# Substitutions in a minibinder against a DUF5615 domain-containing protein

The target was a bacterial DUF5615 domain-containing protein.

Target sequence: MRFKLDENVPVTFGRLLADAGHDVATVVDEGLVGAADEVIAEACVDEQRALVTQDLDFADIRAYPPAEYAGLVVLRPRTSARDAVLAIAPTLMQRLESASRAGQLWIVESERLRIRE

Starting minibinder sequence: SNEEKKEHARKVIEMAEKAKTVDDLKEIRDFLIESGLAKALAYVFAYLLLVIYLLAEGSDPDVVKEAFEKAKKATLESTQAFIDKLEAQ

The two are predicted to dock like this:
Amino acid sequence: MRFKLDENVPVTFGRLLADAGHDVATVVDEGLVGAADEVIAEACVDEQRALVTQDLDFADIRAYPPAEYAGLVVLRPRTSARDAVLAIAPTLMQRLESASRAGQLWIVESERLRIRE
Amino acid sequence: SNEEKKEHARKVIEMAEKAKTVDDLKEIRDFLIESGLAKALAYVFAYLLLVIYLLAEGSDPDVVKEAFEKAKKATLESTQAFIDKLEAQ
């Protein structure tokens, strides 16, 4: 699957996805650090990449209608600690093998996935 | 090939039961790739990668130890559930 990682997602999260066979791009690699959320969202549409972010603004389905995106993945770790963010990766990677992401908002916690359309 | 998948999955369980170090987890990771089970056991595969990367990045030893024990538990439980699912077919 094709992803774009927002700058607030640890680089190691991207390495886990890449090692599992996913195509990963980052906001950092594309020179979009500090860009407005709308610019990042537009880049995801243009490149047909699902966005991975910790920013809850992307969970507002009125501002970012899920139908317009290849996928919106909002990570919700138990704490802001880096290891807590990384601990979400197994849940995400498990669910990627069993579900479609196109046109959906995924809210992913350590042991839980919530899907909105 | 379901019998082949079950045979490989039982090997994963055996390896996980004996695992004591992160190097042992690397062997399980490699076996999942070699046997073609990495996607079917994506949760296990991802957890093994998590522990390997936490150690390689110099994370707190207590964090690595906790992740190791959780990865071992996840491997045993999820791989058994996979076998059970195949046997119900």
């Amino acid at each position: 699957m094709r992803f774009k990682l927002d700058e607030n997602v640890p680089v190691t999260f991207g390495r886990l996805l890449a090692d599992a066979g996913h195509d990963v791009a980052t906001v950092v690699d594309e020179g979009l650090v500090g860009a407005a959320d709308e610019v990042i969202a537009e880049a995801c549409v243009d490149e047909q990449r699902a966005l991975v972010t910790q920013d809850l603004d992307f969970a507002d389905i009125r501002a970012y209608p899920p139908a317009e995106y290849a996928g919106l993945v909002v990570l919700r770790p138990r704490t802001s600690a880096r290891d807590a963010v990384l601990a979400i990766a197994p849940t995400l990677m498990q669910r990627l093998e069993s579900a479609s992401r196109a046109g959906q908002l995924w809210i992913v916690e350590s042991e839980r996935l919530r899907i909105r359309e | 090939s379901n019998e082949e998948k079950k045979e490989h999955a039982r090997k994963v369980i055996e390896m996980a039961e004996k695992a004591k170090t992160v190097d042992d987890l690397k062997e399980i990771r490699d076996f999942l790739i070699e046997s073609g089970l990495a996607k079917a056991l994506a949760y296990v595969f991802a957890y093994l990668l998590l522990v390997i990367y936490l150690l390689a990045e110099g994370s707190d030893p207590d964090v690595v130890k906790e992740a190791f024990e959780k990865a071992k538990k996840a491997t045993l439980e999820s791989t058994q559930a996979f076998i059970d699912k195949l046997e119900a077919q």

All structures and binding outcomes described here were predicted by computation, and none was measured in an assay.

## The edge at target E97 and binder helices 1 and 3

The substitution K39→R, in a binder loop just before helix 3, scored level with the starting design, which remained the current lead. Lysine lay against target E97, and arginine did the same. Both side chains are long and positively charged, so they probably suited this acidic neighbor equally well.

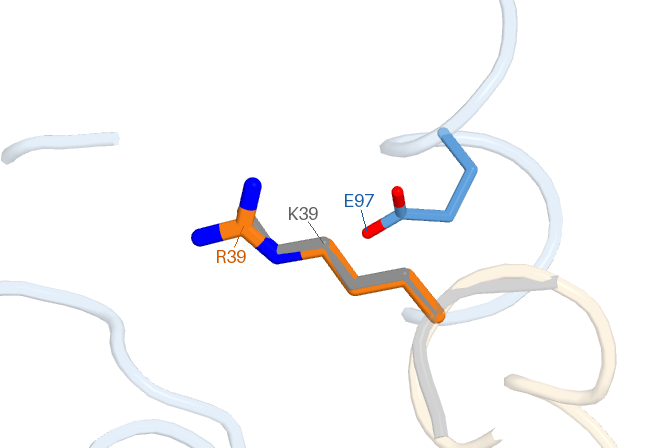
Close-up of K39→R beside target E97, with the old side chain in gray, the new one in orange and the target residue in blue. In every panel, a dashed line is a polar contact in that particular model; the discussion ignores those that don't recur across predictions.

Y43→W, in binder helix 3, was computed to be strongly unfavorable and was discarded. The tyrosine had rested on target P90 and Q94, a plausible pairing because aromatic rings often stack against proline. The mutant could not be placed reliably on the target, so its contacts were unknown. The larger indole ring may not have fitted the space that the tyrosine occupied.

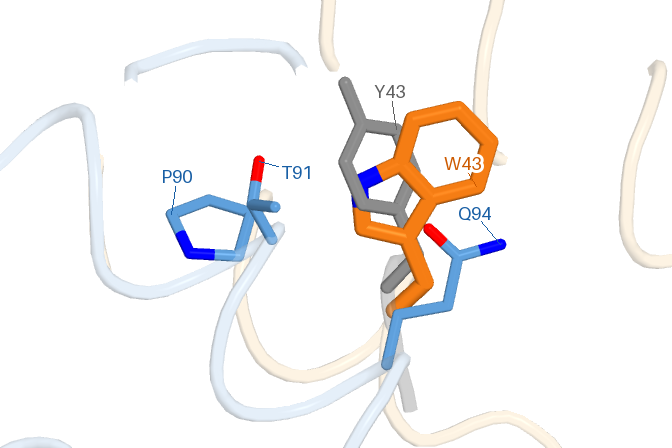
Close-up of Y43→W with target P90, T91 and Q94.

The charge reversal K39→E, in the binder loop, lowered predicted affinity and was not kept. Where lysine had lain along target E97, glutamate only grazed it. Binder F45, L49 and Y53 also lost contact with target A20, D19 and R15, respectively. Taken with the neutral result for arginine, this suggested that repulsion between the two carboxylates shifted the seating of helix 3.

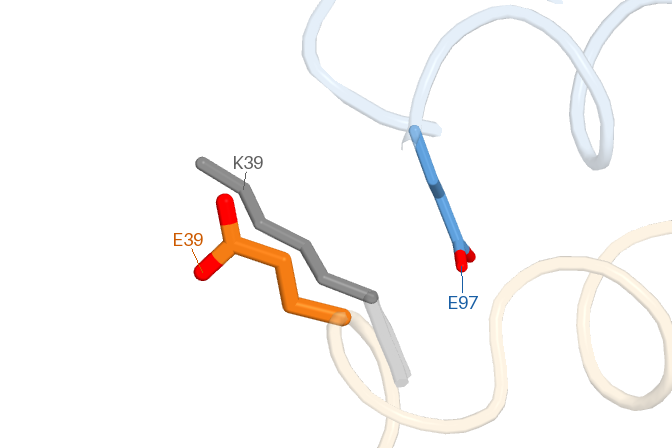
Close-up of K39→E with target E97.

H8→K, in binder helix 1, left predicted affinity essentially unchanged, and the starting design stayed the current lead. Neither histidine nor lysine made a persistent contact with the target. The added positive charge presumably had no partner within reach.

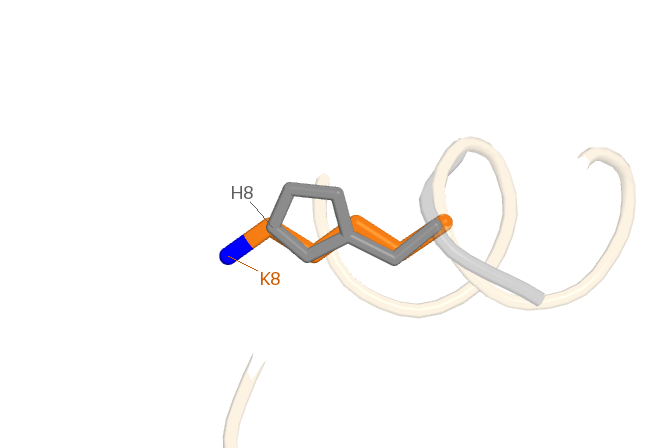
Close-up of H8→K, with no target residue near enough to be drawn.

## The target helix bearing D83 and P90

The helix 3 mutant A46→Y scored below the current lead and was set aside. Alanine had fitted against target P90 and M93. Tyrosine kept both contacts, reached target A20 and formed a hydrogen bond to target E97, but binder F45 lost its contact with target A20 and binder L49 its contact with target D19. The ring probably acted as a wedge, making interactions of its own while holding its neighbors away from the target.

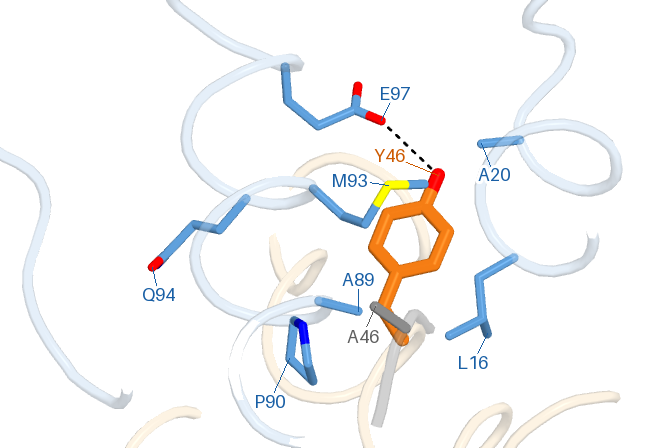
Close-up of A46→Y among target residues including A20, P90, M93 and E97.

With L50→W, one turn further along helix 3, the design was far less likely to bind, by the model, and leucine was retained. Leucine had nestled among target L86, A87 and P90, a nonpolar patch well matched to a branched aliphatic side chain. No dependable arrangement of the complex emerged for the tryptophan mutant. Since tryptophan is also hydrophobic, its size and rigidity were the likelier difficulty.

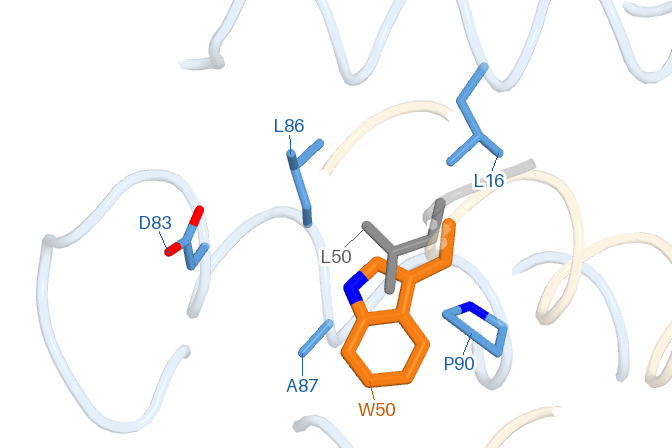
Close-up of L50→W with target L16, D83, L86, A87 and P90.

Y43→V, which put a small branched side chain near the start of helix 3, was computed to be unfavorable and was dropped. Valine still met target Q94 and also reached target E97, but it lacked the tyrosine's contact with target P90. A salt bridge appeared between binder K70 and target E111 without making up the difference. Because both a larger and a smaller residue scored below tyrosine, the position seemed to favor a ring of about that size against the proline.

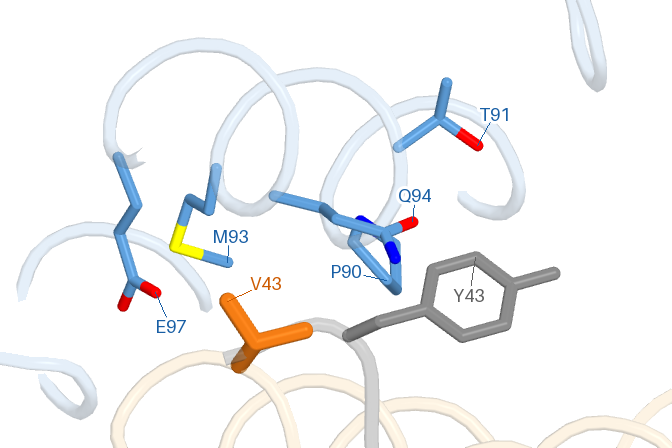
Close-up of Y43→V with target P90, T91, M93, Q94 and E97.

L54→M, in the later part of helix 3, raised predicted affinity, and this mutant became the current lead. Leucine had only brushed target L86, whereas methionine settled against target D83. Binder S59, in the following loop, also gained a hydrogen bond to D83. The unbranched, flexible methionine probably reached a surface that leucine could not, and may have let the loop sit closer to the aspartate.

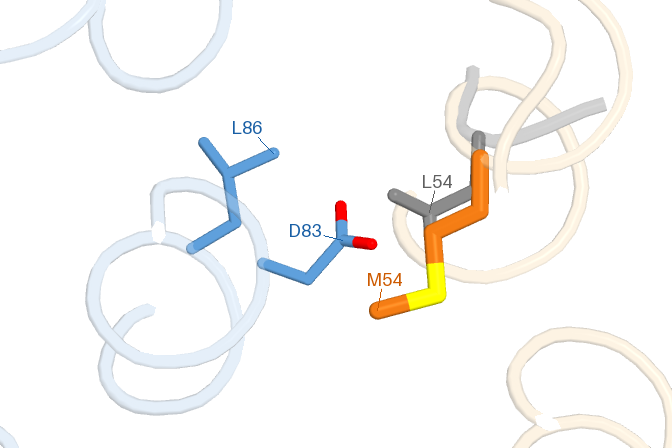
Close-up of L54→M with target D83 and L86.

Y47→L, made in helix 3 of the design carrying M54, scored about the same as the current lead and was not adopted. Leucine took over the tyrosine's contact with target P90, while binder L50 lost its contact with target A87. Although binder positions 43 and 47 both faced this proline, position 47 appeared to need neither an aromatic ring nor a hydroxyl group.

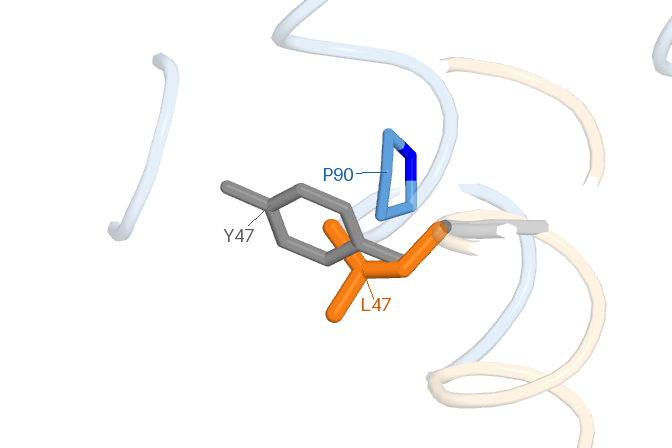
Close-up of Y47→L with target P90.

## The face of binder helix 3 near target L16 and D19

The helix 3 mutant Y53→F scored far below the current lead and was rejected. Phenylalanine covered the same target residues as tyrosine, namely T12, R15, L16 and D19, but without the hydroxyl it could not form the hydrogen bond to D19. Binder L50 also parted from target A87, and binder M54 and S59 both lost their interactions with target D83. So large an effect from removing one oxygen suggested that the bond to D19 helped fix the position of the whole helix.

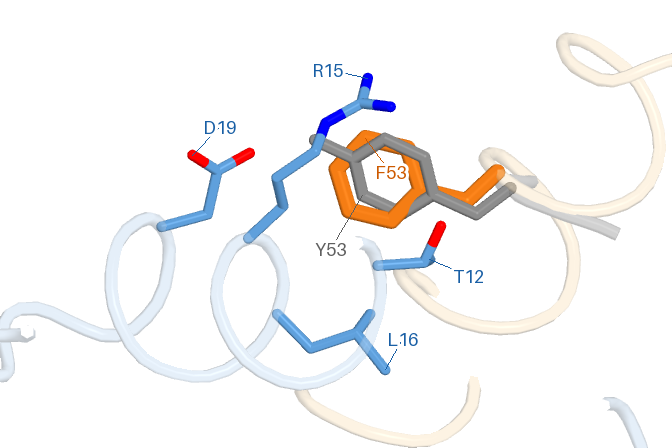
Close-up of Y53→F with target T12, R15, L16 and D19.

Predicted affinity was lower for L50→A, in the middle of helix 3, so the current lead was unchanged. In that lead, leucine sat against target L86 and A87, whereas alanine made only glancing contact with target L16 and L86. Binder M54 picked up contacts with target L86 and A87, perhaps partly filling the vacancy, and binder E57 lost its salt bridge to target R15. Together with the tryptophan result, this pointed to a nonpolar site best filled by a side chain of intermediate size.

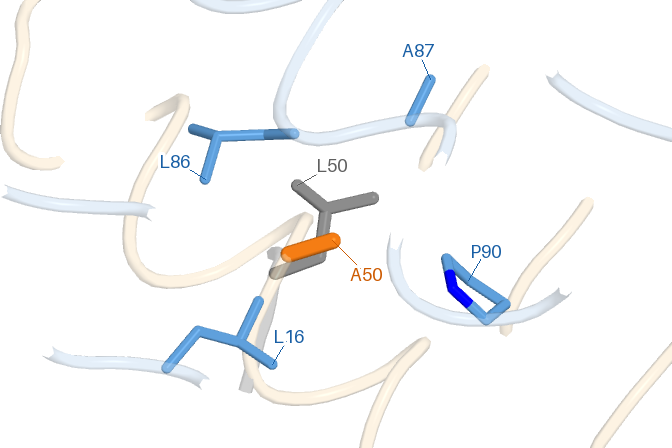
Close-up of L50→A with target L16, L86, A87 and P90.

L49→R, at the adjacent helix 3 position, made the design much less likely to bind, by the model, and was not carried forward. Leucine had lain across target L16 and D19. Arginine kept these contacts and added a hydrogen bond to the L16 backbone and a salt bridge with D19. Elsewhere, binder L50 exchanged target A87 for P90, binder M54 left target D83, and the salt bridge between binder E57 and target R15 disappeared. The new polar bonds probably could not repay the cost of drawing a charged group out of water and disturbing the surrounding fit.

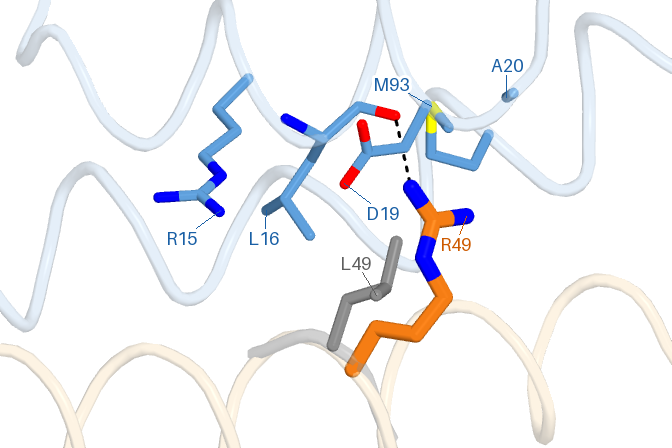
Close-up of L49→R with target R15, L16, D19, A20 and M93.

F45→L, a turn earlier in helix 3, was computed to be unfavorable, and phenylalanine stayed. Both side chains touched target A20, and no other contact changed, so the contacts did not explain the result. One possibility was that the broad ring covered the surface around this small residue more fully than leucine did.

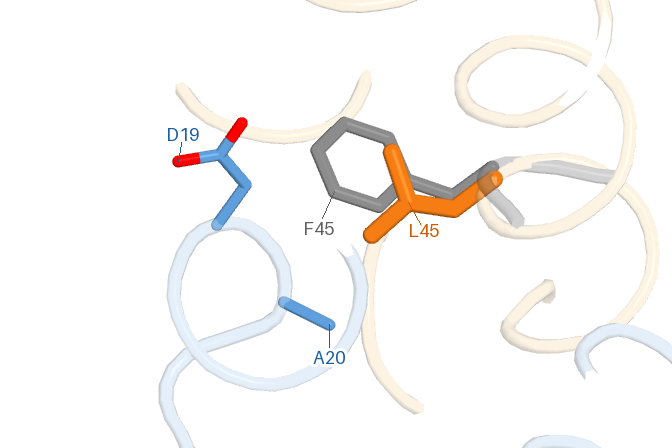
Close-up of F45→L with target D19 and A20.

## The surface around target P90, M93 and Q94

The helix 3 mutant Y47→Q scored above the current lead and replaced it, carrying Q47 forward alongside M54. Glutamine, like tyrosine, leaned on target P90. Binder K70, in helix 4, gained a salt bridge with target E111, while binder L50 lost its contact with target A87. Leucine at position 47 had been neutral, so removing the ring was unlikely to be the whole explanation. Glutamine may have offered its methylene groups to the proline while leaving its amide in water, although any link to the new salt bridge was unclear.

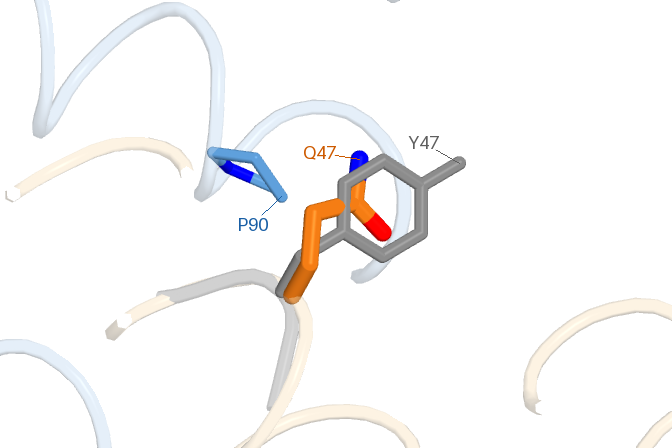
Close-up of Y47→Q with target P90.

S78→N, in binder helix 4, was computed to be neutral and was not retained. Serine had no lasting contact with the target, and asparagine only skimmed target Q94. An exchange of small polar residues at the margin of the interface apparently changed too little to matter.

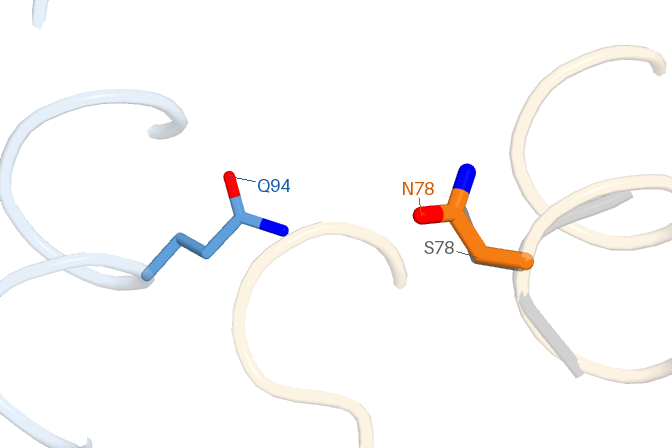
Close-up of S78→N with target Q94.

With A46→G, in helix 3, predicted affinity was higher, and the mutant became the current lead. Alanine had pressed on target P90 and M93, whereas glycine made only faint contact with these residues and with target L16. At the same time, binder Y43 gained a contact with target T91, and binder L50 recovered its contact with target A87. Glycine usually costs a helix some stability, but here removing the methyl group probably allowed a closer approach to the target. This reading also fitted the tyrosine mutant at position 46, in which added bulk came with the loss of neighboring contacts.

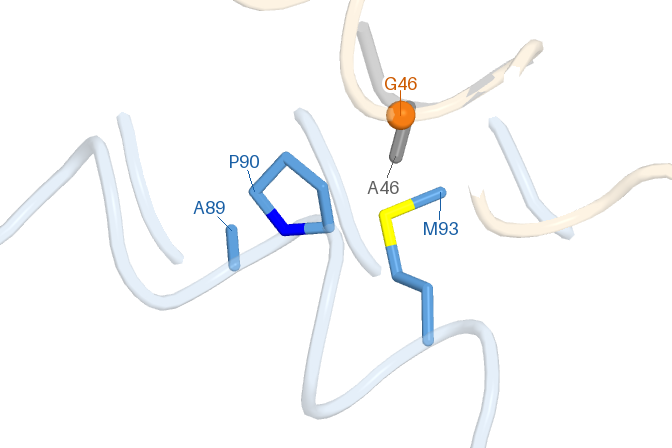
Close-up of A46→G with target A89, P90 and M93.

## The interface as a whole

The best design overall carried A46→G/Y47→Q/L54→M. It scored far above the starting design, and its interface was predicted with confidence.

Final minibinder sequence: SNEEKKEHARKVIEMAEKAKTVDDLKEIRDFLIESGLAKALAYVFGQLLLVIYMLAEGSDPDVVKEAFEKAKKATLESTQAFIDKLEAQ

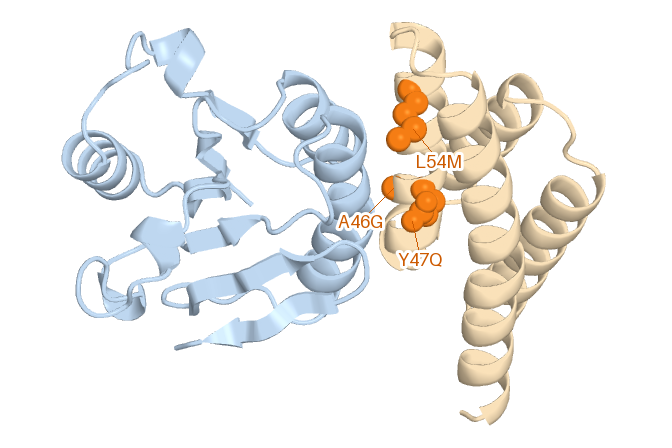
The whole final complex, with the target in pale blue, the binder in pale orange and the side chains that differ from the start shown as orange spheres.

The predictions favored a binder whose helix 3 lay close against two helical stretches of the target, T12 to A20 and R82 to E97. On the first stretch, they favored tyrosine at binder position 53, with its hydroxyl bonded to target D19, together with leucine at 49 over target L16 and phenylalanine at 45 over target A20. On the second, they favored tyrosine at binder position 43 against target P90, a medium-sized aliphatic residue at 50 against target L86 and A87, and methionine at 54 reaching target D83. Binder position 46 did best with no side chain, and position 47 with glutamine.

Polar contacts bordered this core. Binder E57 formed a hydrogen bond with target T12 and salt bridges with target R15 and R82, binder S59 bonded to target D83, and binder K70 paired with target E111, although none of these binder positions was tested by substitution. Either lysine or arginine served at binder position 39 beside target E97, and the substitutions tried at 8 and 78 made no appreciable difference.

The predictions disfavored tryptophan at binder position 43 or 50, a bulky ring at 46, smaller side chains at 43, 45 or 50, an acid at 39, arginine at 49 and loss of the hydroxyl at 53. They tended to reward a close fit along the whole helix over new bonds that one side chain made at the expense of its neighbors.